# Mutating a minibinder against a DUF2089 protein

The target is a DUF2089 domain-containing protein from the FCB group.

Target sequence: MRKILEHCPSCHHDLEVTQLSCLDCDTVIAGHFIPTRFSKLSPDNLSFAELFIQLRGNIKDMEREMGISYPTVRGRLNEVIRELGFDVVEAETVGIEDKHTEERRIILTQLKQGKINVSDAVEMLKKYQP

Starting binder: HLSLNQEFTINLRLLFALAKELPQLVYETIDFMMEEFPGKVLEFEDENGVTHRAPLGGIDVKDNGEIYYDSKDGKRIKVKKINQ

A model of the two together, with the target as the first chain:
């Protein structure tokens, strides 16, 4: 079983699926079907994306499971985003938001401004974990 | 009253403290630093005493406190010392 082709090998325009066949009976379904965006991913990047979803976007778990570094996980994620057809912002700051993201941002800003010290920041961040 | 260099140094200290106590927040802190210090480069010495200047985004702070740097050409450099 092969991955669905996304582009015409001659002219590079998009392909559509016009027929589906049942593996167990004689049923054939004719139509106009488009594969998901995920069919555009290389096999390696598809595997990465599947694991990323399985681990619920936890980058530390990705590092452990794949044996790669944090910067590499971020780079691979950006590559997947591009292959799916989305733009990656040049700032490359992809934040995962939760109910405490804004509170943690405030704490980090206070530290940057010198309003609190490192020890204070750590203690305050303990209260606002994901 | 803090200079940009002092702000950057303080945030580096936080990053290292988080690696020990709240490792789940390390990458969020790196992201914050990249946003707030867009022109800052990290200066560090490797195991051989060679000095490197490189963008912050390649830094990899492990849970055991060890620091590595992943360069864009795929090399992984163990960081001996970070210069301020």
């Amino acid at each position: 079983m092969r991955k669905i082709l996304e582009h015409c090998p001659s002219c590079h325009h998009d392909l559509e699926v016009t027929q589906l066949s049942c593996l167990d009976c004689d049923t054939v379904i004719a139509g106009h079907f488009i594969p998901t965006r995920f069919s555009k991913l290389s096999p390696d990047n598809l595997s990465f994306a599947e694991l990323f979803i399985q681990l619920r976007g936890n980058i530390k778990d990705m590092e452990r499971e794949m044996g790669i570094s944090y910067p590499t996980v971020r780079g691979r994620l950006n590559e997947v985003i591009r292959e799916l057809g989305f733009d990656v912002v040049e700032a490359e700051t992809v934040g995962i938001e939760d109910k405490h993201t804004e509170e943690r941002r405030i704490i980090l800003t206070q530290l940057k401004q010198g309003k609190i010290n490192v020890s204070d920041a750590v203690e305050m961040l303990k209260k606002y974990q994901p | 009253h803090l200079s940009l260099n002092q702000e950057f140094t303080i945030n580096l200290r936080l990053l290292f403290a988080l690696a020990k106590e709240l490792p789940q927040l390390v990458y969020e802190t790196i992201d914050f630093m990249m946003e707030e210090f867009p022109g800052k480069v990290l200066e560090f010495e490797d195991e051989n005493g060679v000095t490197h200047r490189a963008p912050l985004g390649g830094i990899d702070v492990k849970d055991n406190g060890e620091i590595y740097y992943d360069s864009k050409d795929g090399k992984r450099i163990k960081v001996k010392k970070i210069n301020q």

All structures and binding effects here are computed, not measured.

## N11H

Binder N11, in helix 1, only grazes target L108, L111 and K112. Which direction does predicted binding move with N11H?

Result: Upward. Histidine hydrogen-bonds to the L108 backbone and packs against L111 and K112, probably filling space that asparagine leaves open. This mutant becomes the parent sequence, the best design so far, on which further mutations are made and judged.

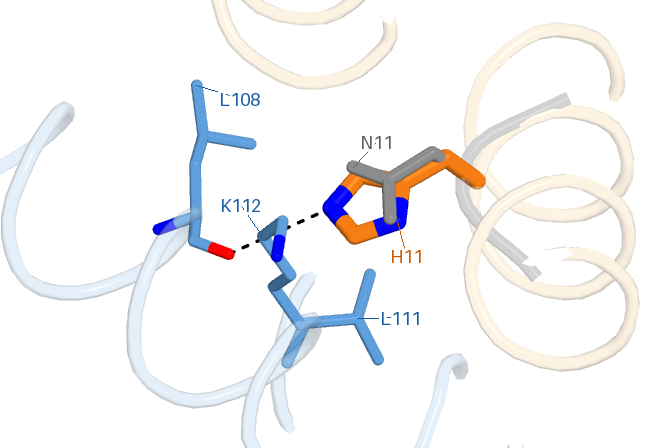
N11H beside target L108, L111 and K112, with the old side chain gray, the new one orange and target residues blue. Throughout, dashed lines are the polar contacts of just the one model drawn; the text counts only contacts that most of the models share.

## G57A

Binder G57, in strand 2, brushes target P71. Suppose G57A were introduced. What would happen to binding?

Result: Probably little change. Alanine finds no lasting contact, and the parent sequence stays.

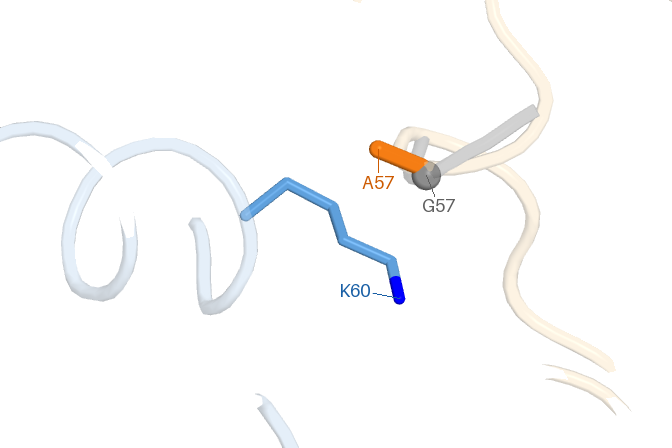
G57A near target K60, with the old binder overlaid on the new pose.

## H11W + F37D + G58I

Binder H11 touches target L108, L111 and K112, F37 in helix 2 rests on K112, and G58 in strand 2 skims P71. Do H11W + F37D + G58I affect binding?

Result: They seem to: predicted binding weakens sharply. The mutant has no reliable placement on the target. Crowding or the new charge could be responsible, but no mutation can be singled out.

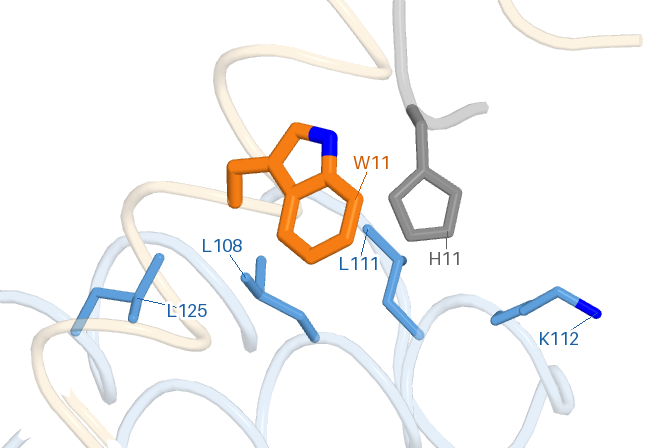
H11W near target L108, L111, K112 and L125, with the mutant overlaid on the earlier pose.

## E7R + H11F + I82L

In binder helix 1, E7 forms a salt bridge with target K112 and H11 hydrogen-bonds to L108. Loop residue I82 has no regular contact. Which way does predicted binding move with E7R + H11F + I82L?

Result: Upward, making this the parent sequence. R7 packs on target K112 and hydrogen-bonds to its backbone, F11 lies against L108, L111 and K112, and L82 stays uninvolved. Phenylalanine plausibly suits this greasy patch, although the credit cannot be divided.

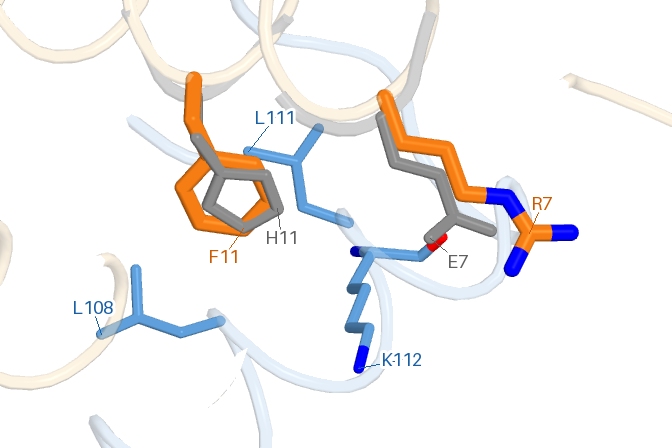
H11F and E7R beside target L108, L111 and K112.

## F11Y

Binder F11 packs against target L108, L111 and K112. Suppose F11Y added a hydroxyl. What would happen to binding?

Result: It would probably weaken. Tyrosine hydrogen-bonds to the backbone of target L108 and K112 but stops packing on L108. Since the smaller histidine made a similar bond and helped, the trouble may be tyrosine's extra length.

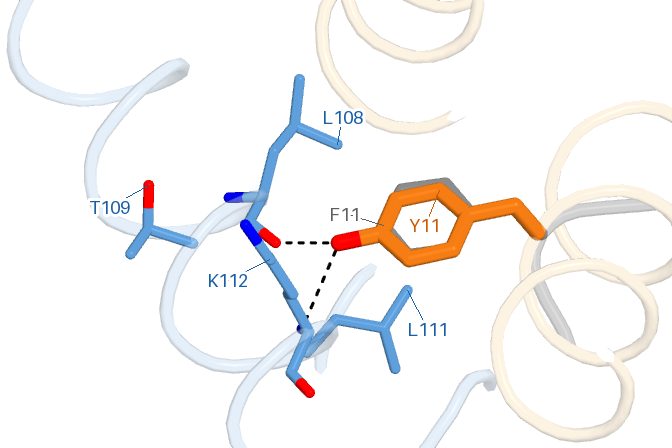
F11Y beside target L108, T109, L111 and K112.

## L14A

Binder L14, in helix 1, sits against target L111 and V118. Does L14A affect binding?

Result: It seems to: predicted binding weakens. Alanine keeps V118 but loses L111, likely leaving a gap in the hydrophobic packing.

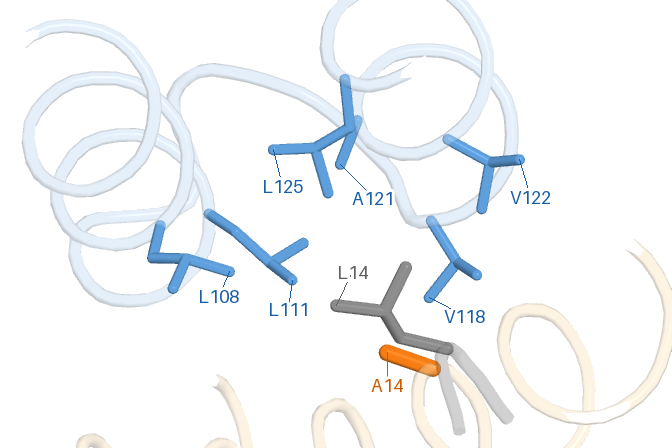
L14A among target L108, L111, V118, A121, V122 and L125.

## L18F

Binder L18, further along helix 1, lightly touches target L125. Where does predicted binding go with L18F?

Result: Steeply downward. The ring packs on target L125, while binder L25 loses its contact there. The larger side chain may disturb its neighbors' fit.

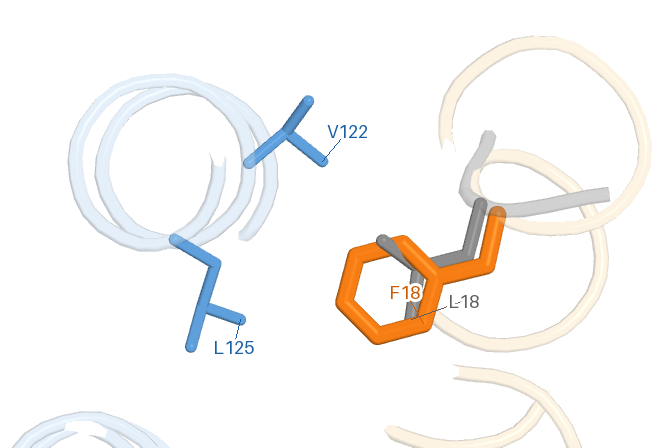
L18F beside target V122 and L125.

## Y27D

Binder Y27, in helix 2, packs on target Y70. Suppose Y27D were introduced. How would binding respond?

Result: Probably hardly at all. Aspartate only grazes Y70 and the binder repositions, suggesting that the aromatic pairing is dispensable. The parent sequence keeps Y27.

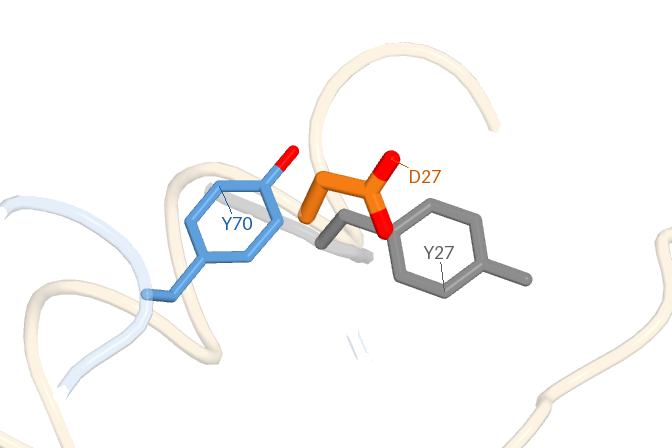
Y27D beside target Y70, with the old binder overlaid on the new pose.

## D63S

Binder D63, in a loop, has no persistent target contact in the parent sequence. Does D63S affect predicted binding?

Result: It doesn't appear to. The pose moves, but serine also stays clear of the target. The mutation is not kept.

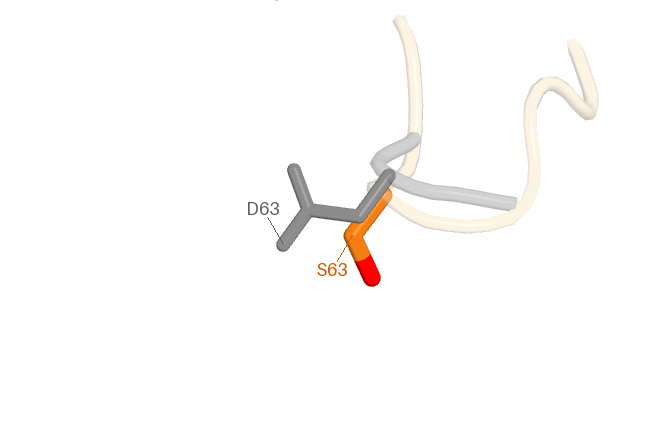
D63S, with the old binder overlaid on the new pose and no target residue close enough to draw.

## L25A

Binder L25, in helix 2, packs against target R104, L125 and P130. Which direction does predicted binding move with L25A?

Result: Nowhere; it stays about flat, and L25 is retained. Alanine merely brushes target Q129, and binder Q24 loses its hydrogen bond there. Binder L18 and E21 now pack on target L125 and V122, respectively, which may compensate.

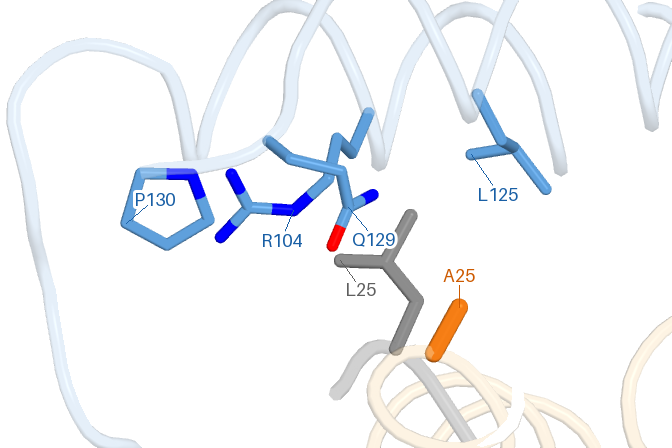
L25A near target R104, L125, Q129 and P130.

## L18A

Binder L18 makes only glancing contact with target L125. Suppose L18A shortened it. What would happen to binding?

Result: It would probably weaken. Alanine has no steady contact, and the pose changes. With phenylalanine also unfavorable, leucine may be a spacer of suitable size.

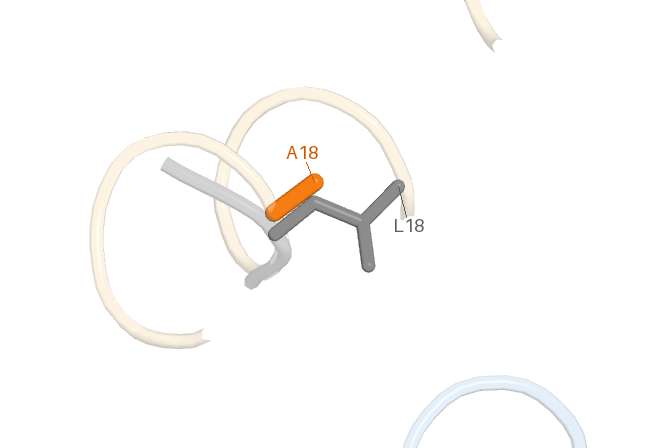
L18A, with the old binder overlaid on the new pose and no target residue close enough to draw.

## P38M

Binder P38, in the loop after helix 2, makes no consistent target contact. Does P38M affect binding?

Result: It seems to: predicted binding improves, and this becomes the parent sequence. Methionine packs on target R76 as the binder shifts, while binder R7 loses its hydrogen bond to target K112 and F37 leaves that lysine. The long, flexible side chain probably reaches surface that proline cannot, though a freer backbone could also contribute.

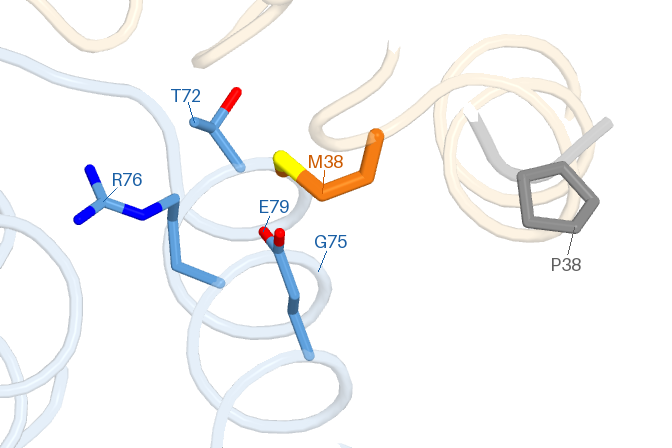
P38M near target T72, G75, R76 and E79, with the old binder overlaid on the new pose.

## E28R + F32A + D73E

In binder helix 2, E28 pairs with target R104 and F32 packs on R105 and L108. Loop residue D73 has no stable contact. Which way does predicted binding move with E28R + F32A + D73E?

Result: Far downward. In a changed pose, R28 finds target I96, P130 and a salt bridge with D98, but lies near the positive R104. A32 scarcely reaches L108, and E73 stays uninvolved. Repulsion and lost packing are both plausible causes.

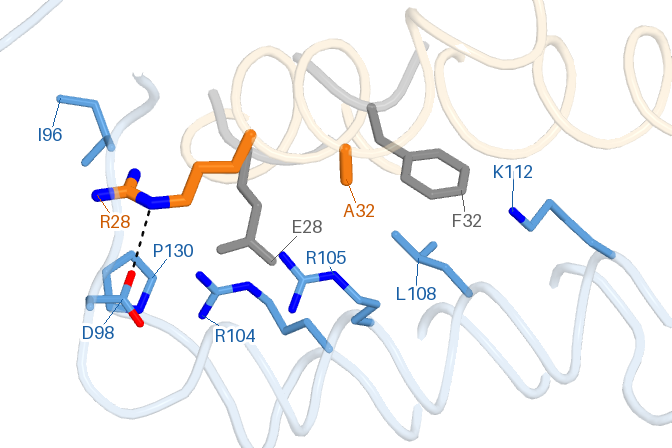
E28R and F32A near target I96, D98, R104, R105, L108, K112 and P130.

## E36A

Binder E36, in helix 2, packs on target K112 and forms a salt bridge with it. Suppose E36A were introduced. What would happen to binding?

Result: It would probably weaken greatly. Alanine still touches K112 but cannot pair with its charge. The pose changes, bringing binder N5 to target R56 and binder F8 to target F52 and I53. The salt bridge likely helps hold the binder in place.

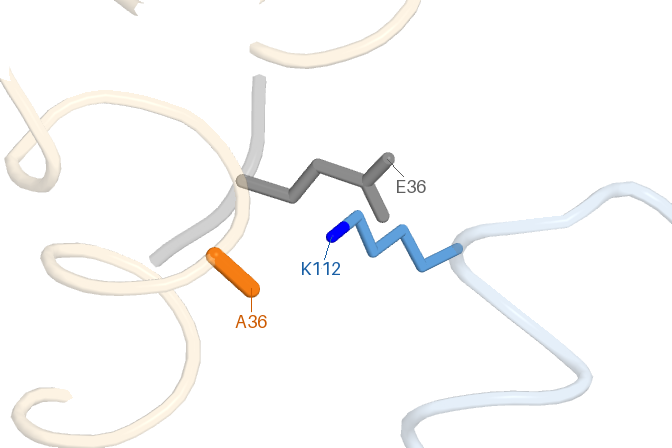
E36A beside target K112.

## L22S + Q24M + E28D

Binder L22, between helices 1 and 2, packs on target L125, K126 and Q129. Binder Q24 hydrogen-bonds to Q129, and E28 pairs with R104. Do L22S + Q24M + E28D affect binding?

Result: They seem to: predicted binding weakens. S22 hydrogen-bonds to target Q129, M24 packs on P130, and D28 preserves the salt bridge. Losing leucine's packing may be the cost, but the mutations are not separated.

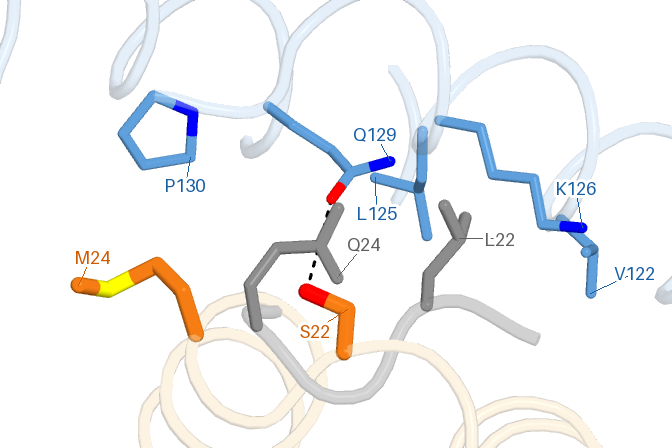
L22S and Q24M near target V122, L125, K126, Q129 and P130.

## L22I + L25H + I30Q

Binder L22 and L25 both touch target L125, while I30 in helix 2 rests on P71. Where does predicted binding go with L22I + L25H + I30Q?

Result: Sharply downward. I22 loses target Q129 and H25 loses L125, while Q30 still meets P71. These modest contact changes do not explain so large a drop.

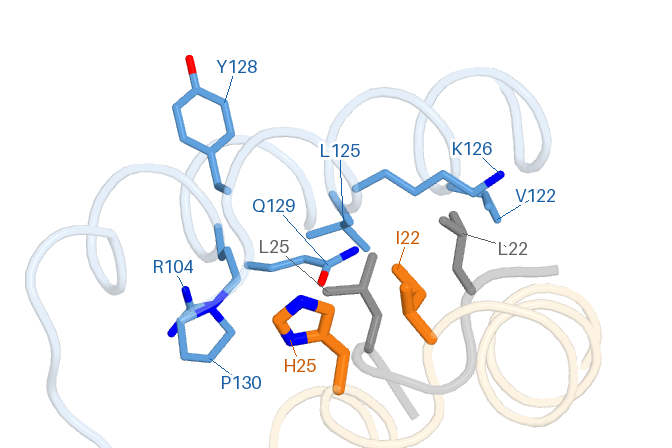
L22I and L25H near target R104, L125, K126, Q129 and P130, with the old binder overlaid on the new pose.

## L22D

Binder L22 lies against target L125, K126 and Q129. Suppose L22D were introduced alone. What would happen to binding?

Result: It would probably weaken severely. Aspartate gives up those contacts and just grazes target P130. The binder shifts, and its Q24 loses the bond to target Q129. This site seems to prefer leucine's shape and nonpolar surface, consistent with the mutants carrying serine or isoleucine.

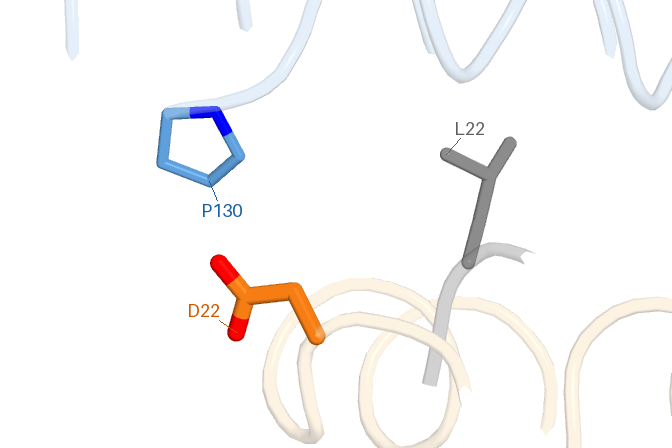
L22D near target P130, with the old binder overlaid on the new pose.

## D31Q

Binder D31, in helix 2, forms a salt bridge with target R74. Does D31Q affect predicted binding?

Result: It doesn't appear to, and D31 stays. Glutamine only skims target Y70 and R74. As the pose adjusts, binder Y27 gains a hydrogen bond to target Y70, perhaps offsetting the lost charge pair.

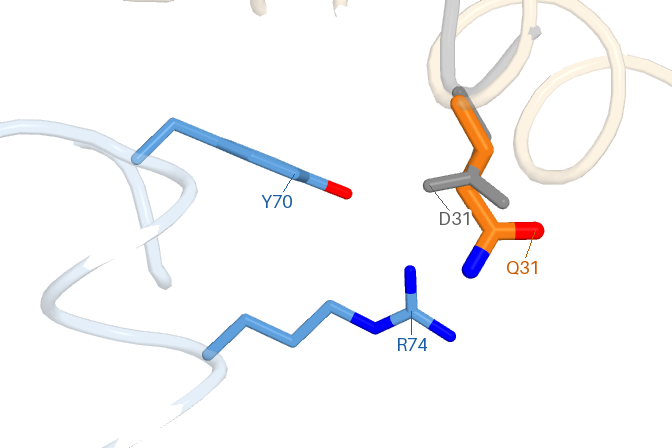
D31Q beside target Y70 and R74.

## The final design

The best design carries E7R + N11F + P38M + I82L. It is predicted to bind far better than the starting binder, with a confidently modelled interface.

Final sequence: HLSLNQRFTIFLRLLFALAKELPQLVYETIDFMMEEFMGKVLEFEDENGVTHRAPLGGIDVKDNGEIYYDSKDGKRIKVKKLNQ

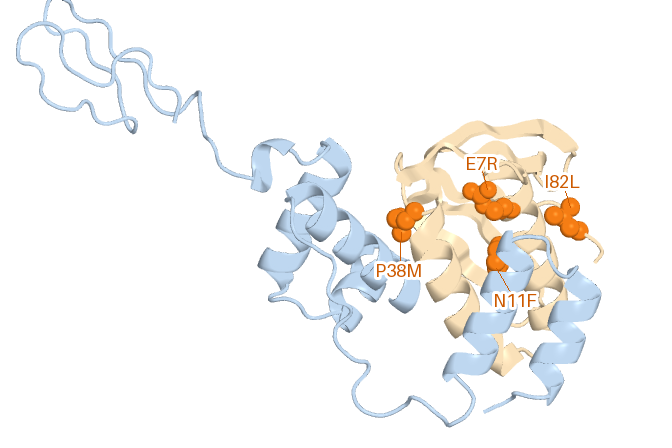
The final complex, with the target pale blue, the binder pale orange and side chains that differ from the start as orange spheres.

## What this target wants

The predictions favor well-fitted hydrophobic side chains: phenylalanine at binder position 11 against target L111 and K112, and leucines at 14, 18 and 22 along target L111, V118 and L125. Methionine at binder position 38 extends the interface to target R76.

They also favor an acidic partner for target K112 at binder position 36. Binder E28 against target R104, and F32 against R105 and L108, look worth keeping, though neither is tested alone. Binder positions 25, 27, 31, 57 and 63 each tolerate the single substitution tried.

The changes to avoid, on these predictions, are tyrosine at binder position 11, alanine at 14 or 36, shrinking or enlarging L18, and aspartate at 22.